The target was 2'-deoxynucleoside 5'-phosphate N-hydrolase 1.

Target sequence: MGLNNKKIVYFAGAIRGERIMEKIIKDIVAYIKNLGLQVLTEHVGADDPIASFADKIGKTKKDLTAEDIEEQDIQWLNQATHVIAEISGASTGTGREIEYARTKGDFGKVPAIILCLYQIEREFYASPMIRGMSNNRYPNIIIKSYIDINQAKEIINEFLNK

Starting minibinder sequence: NDDEPGPNARRVTYKVYAADYDDPDKEEDVGVETVSVPSTSPDGKLTSDDKLRAAKRAMSRAKAKVAKMGDNYGAVIRTISIQ

All structures and outcomes described here were predicted by a structural model, and none was verified by measurement.

## Mutant 1

The binder mutations D49Y, A55F and K56P sharply lowered predicted affinity relative to the starting design, which remained the reference. All lay in helix 1, where D49 had hydrogen-bonded to target Q151, A55 had grazed target I120, E121 and I147, and K56 had rested against target I120. The mutant could not be placed reliably. Proline may have distorted the helix, or phenylalanine crowded the interface.

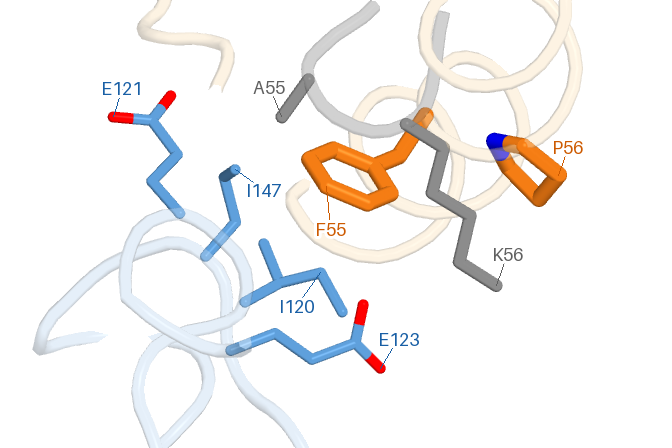
Binder mutations A55F and K56P, with old side chains in gray, new ones in orange, and target I120, E121, E123 and I147 in blue. Only one of the repeated predictions is pictured each time, with dashes for its possible hydrogen bonds; the description keeps to bonds found in a majority of the models.

## Mutant 2

D20N, Y21D and M59K were together disfavored by the calculation. Binder positions 20 and 21 kept their contacts with target F124, although aspartate at loop position 21 offered that ring a small, charged partner in place of an aromatic one. In the helix, M59K exchanged packing against target E121 for contact with target I120 and a salt bridge to target E123. That bridge apparently did not offset the costs.

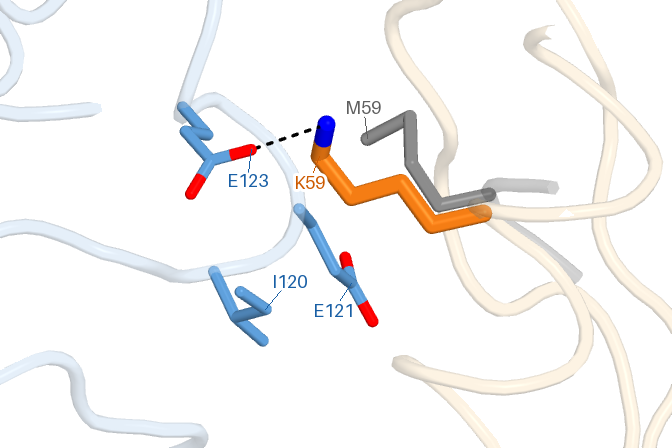
Binder mutation M59K with target I120, E121 and E123.

## Mutant 3

With Y14F, P24V and E27A, predicted affinity rose, and this mutant became the reference. Binder position 14 still only brushed target E121, while V24 kept the loop against target F124 but lost a backbone hydrogen bond to target Y125. E27A, in strand 2, gave up a salt bridge to target R122 and a hydrogen bond to target Y125, but also removed a negative charge near target E18. Relief of that repulsion may have outweighed the lost bonds, though no mutation was tested alone.

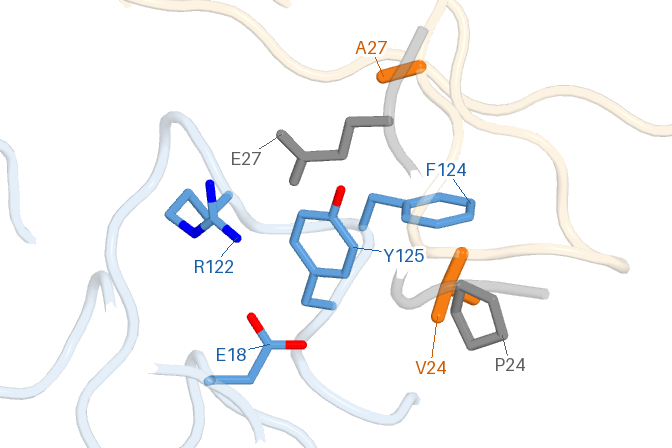
Binder mutations P24V and E27A with target E18, R122, F124 and Y125.

## Mutant 4

The combination of K51W, K56Y and T79K was inferior by the score. The new aromatic residues in the helix preserved packing against target I147 and I120, and binder Y56 added a hydrogen bond to target S145. In strand 3, however, T79K removed a side-chain hydrogen bond to target E121, leaving only the backbone one. Binder L52 also lost contact with target Q151, and either loss could have contributed.

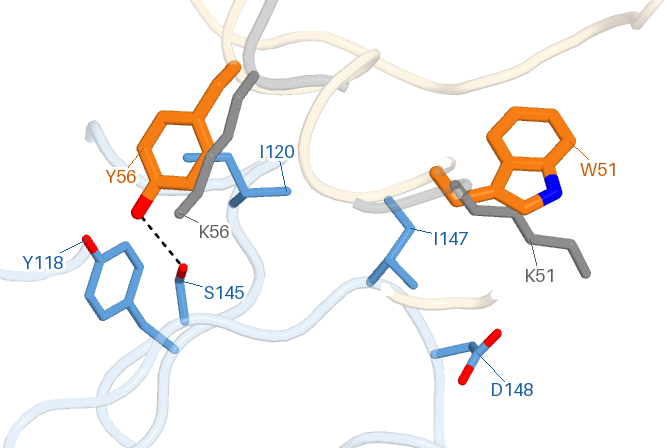
Binder mutations K56Y and K51W with target Y118, I120, S145, I147 and D148.

## Mutant 5

L52W and I77L raised predicted affinity greatly and were carried into the new reference. In the binder helix, W52 retained leucine's contacts with target I120, Y146, I147 and Q151 and added a hydrogen bond to target S145. Tryptophan's broad ring and NH donor plausibly suited this largely hydrophobic patch with its polar edge. In strand 3, binder L77 kept isoleucine's packing and backbone pairing with target E121, so its contacts did not reveal its share of the gain.

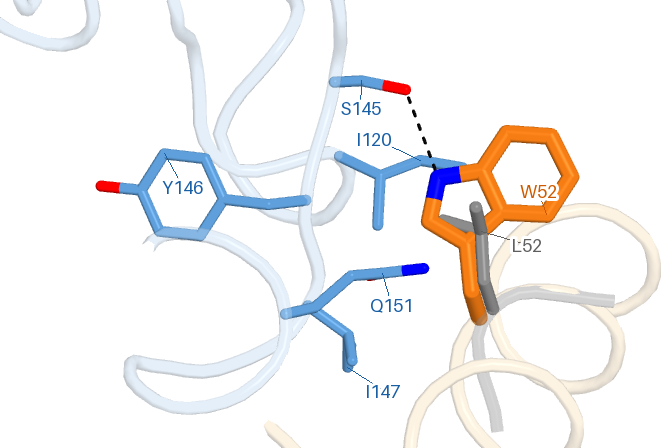
Binder mutation L52W with target I120, S145, Y146, I147 and Q151.

## Mutant 6

W52I with T79N was predicted to be very harmful. The smaller binder I52 still reached target I120, Y146 and I147, but lost target Q151 and the hydrogen bond to target S145. Binder N79, although polar, did not reproduce threonine's side-chain bond to target E121. Both helix and strand thus lost interactions, and their costs could not be separated.

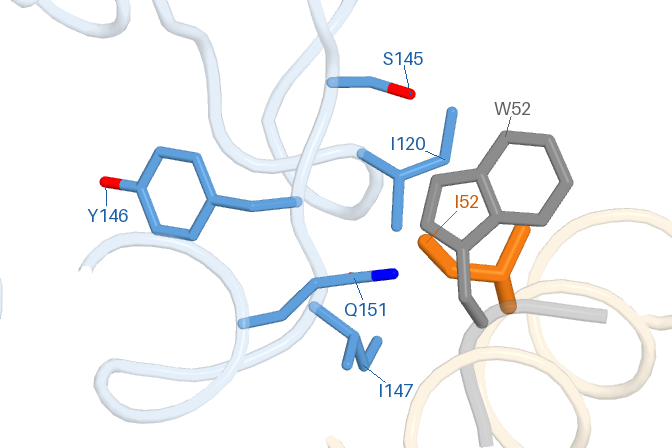
Binder mutation W52I with target I120, S145, Y146, I147 and Q151.

## Mutant 7

Y21R, L77E and R78I were strongly disfavored by the calculation, which gave no dependable complex. In the reference, binder Y21 lay against target F124, binder L77 paired with and packed against target E121, and binder R78 made only marginal contact. Glutamate at position 77 would have put a like charge beside target E121, one possible cause alongside the loss of the loop's aromatic ring.

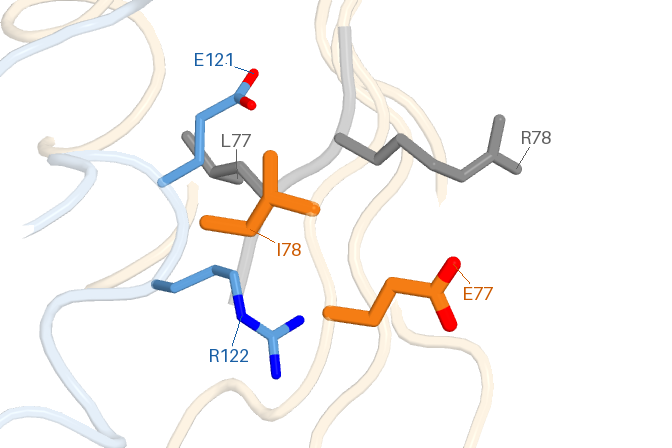
Binder mutations L77E and R78I, overlaid on the reference pose, with target E121 and R122.

## Mutant 8

After A9S, W52L and L77I, predicted affinity fell steeply. Binder position 9, in strand 1, had no persistent target contact in either form, and the other two mutations undid mutant 5. Their packing partners stayed the same, but the hydrogen bond to target S145 disappeared. This supported the value of binder W52 and L77 as a pair without isolating either.

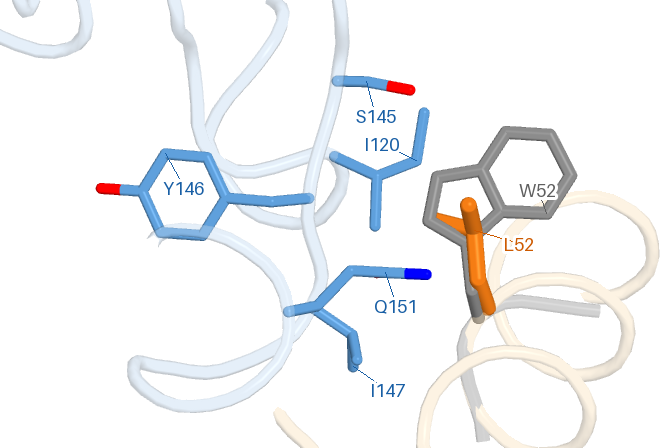
Binder mutation W52L with target I120, S145, Y146, I147 and Q151.

## Mutant 9

The mutant carrying K51A, A55I and R78Y was far inferior by the score. In the reference helix, K51 had lain against target I147, with A55 just reaching target I120 and I147, while R78 in strand 3 had skimmed target E121. Alanine at 51 may have removed useful packing, and branched isoleucine at 55 may have fitted poorly. Without a reliable pose, these remained conjectures.

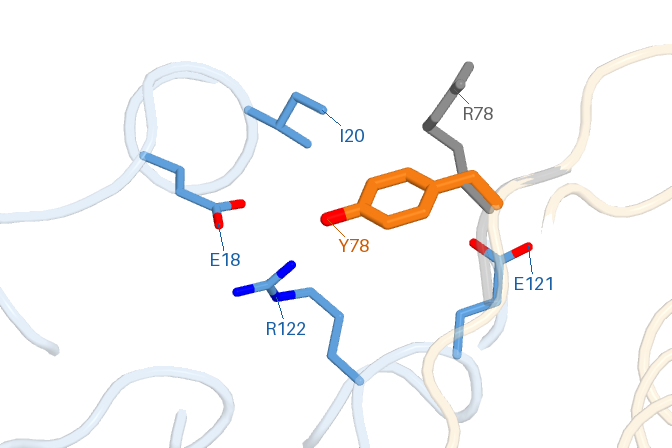
Binder mutation R78Y, overlaid on the reference pose, with target E18, I20, E121 and R122.

## Mutant 10

A27K and K63E together lowered predicted affinity. Binder K27 formed a salt bridge with target E18, where alanine had only grazed target Y125. In the helix, K63E turned a salt bridge with target E123 into a close approach of two negative charges, and binder K56 left target I120. These costs probably exceeded the benefit of the new bridge and of added contacts from binder A19 and V24 to target Y125.

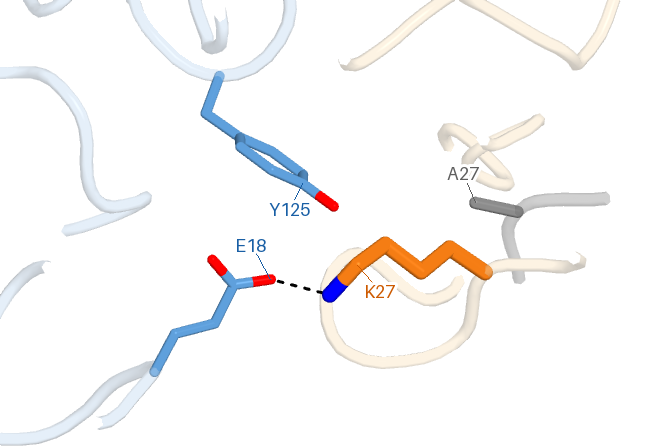
Binder mutation A27K with target E18 and Y125.

## Mutant 11

L77S and T79V, both in strand 3, were predicted to be highly harmful as a pair. Both positions kept their backbone hydrogen bonds to target E121. Serine replaced leucine's packing against that residue with a hydrogen bond, whereas valine lacked the hydroxyl through which threonine had bonded to it. Binder K56 also lost target I120. New backbone bonds from binder V24 and R78 apparently could not compensate.

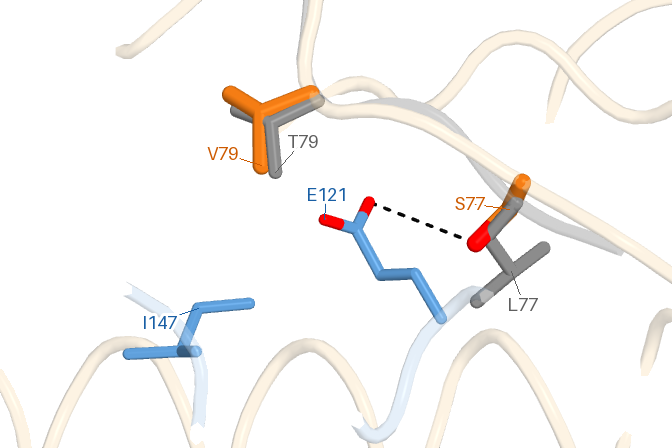
Binder mutations L77S and T79V with target E121 and I147.

## Mutant 12

The helix mutations D49E and M59E brought a large fall in predicted affinity. Binder position 49 remained at the fringe of target Q151. M59E removed methionine's packing against target E121 and set a carboxylate near target E123, while binder K56 switched from packing against target I120 to a salt bridge with that glutamate. As in mutant 10, an acid facing this acidic stretch was a likely liability.

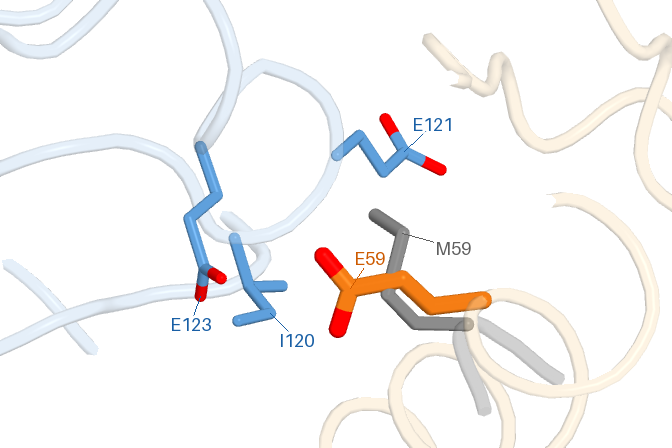
Binder mutation M59E with target I120, E121 and E123.

## Mutant 13

W52L combined with L77P was heavily disfavored by the calculation, and no trustworthy pose emerged. Leucine could not supply tryptophan's side-chain hydrogen bond to target S145. Proline, which lacks a backbone NH and fits strands poorly, may also have disrupted the pairing of binder position 77 with target E121.

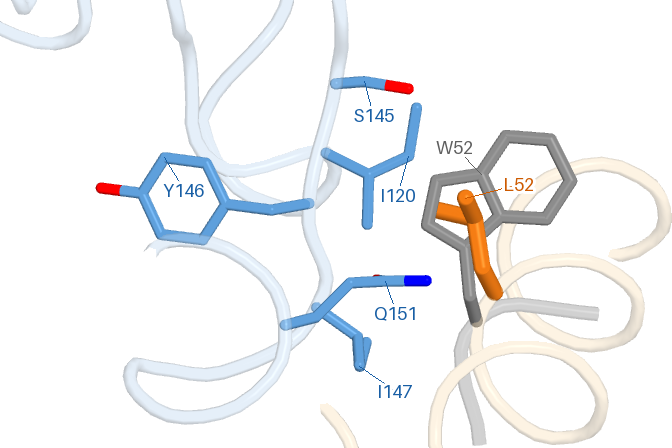
Binder mutation W52L with target I120, S145, Y146, I147 and Q151.

## Mutant 14

With F14Y, D49E and V76L, the design was much inferior by the score. Binder positions 14 and 49 stayed peripheral. In strand 3, L76 kept valine's contacts with target F124 and Y125 and also reached target R122. Binder V24 gained packing against target F124, while binder S48 lost its packing against target Q151. These modest changes did not explain so large a decline.

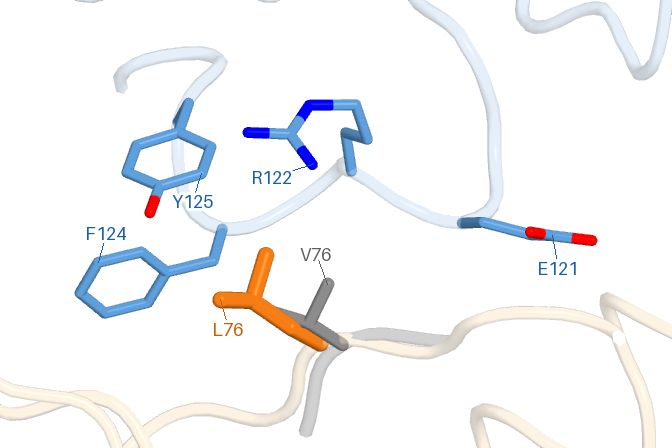
Binder mutation V76L with target E121, R122, F124 and Y125.

## Mutant 15

K51R and L77F sent predicted affinity far below that of the reference. Binder R51 stayed against target I147 and added a salt bridge to target D148, and binder F77 preserved the interactions with target E121. Packing increased around target Y125 and I120, but binder M59 lost contact with target E121. The bulkier ring may have displaced the methionine, although the contacts accounted poorly for the size of the effect.

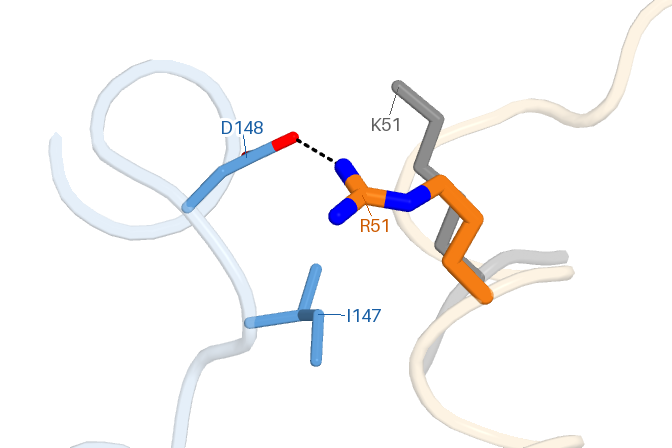
Binder mutation K51R with target I147 and D148.

## The resulting design

Mutant 5 was the best design overall. It carried Y14F, P24V, E27A, L52W and I77L, and its predicted affinity was far above that of the starting binder.

Final sequence: NDDEPGPNARRVTFKVYAADYDDVDKAEDVGVETVSVPSTSPDGKLTSDDKWRAAKRAMSRAKAKVAKMGDNYGAVLRTISIQ

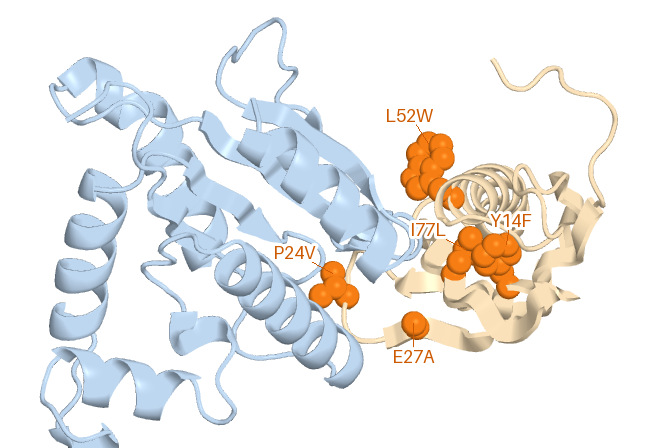
The whole final complex, with the target in pale blue, the binder in pale orange, and side chains that differ from the start as orange spheres.

The predictions favored a binder that engaged this target through both helix 1 and strand 3. On the helix, they favored tryptophan at 52, covering target I120, Y146, I147 and Q151 while hydrogen-bonding to target S145. Around it, binder S48 bonded to target D148, and binder K51 and K56 lay against target I147 and I120. Uncharged M59 and positive K63 on the binder complemented target E121 and E123.

On the strand, the preferred arrangement was backbone pairing with target E121, supported by leucine at 77 for packing and threonine at 79 for a side-chain hydrogen bond. Binder A19, aromatic Y21 and compact V76 covered target F124, with the valine also reaching target Y125.

Because mutations always came in groups, the features to avoid were inferences: acids near target E18, E121 or E123, proline within the contacting helix or strand, smaller residues at binder position 52, polar or aromatic residues at 77, and loss of threonine at 79. The predictions repeatedly favored preserving this interface over gaining a salt bridge or hydrogen bond at the expense of its existing contacts.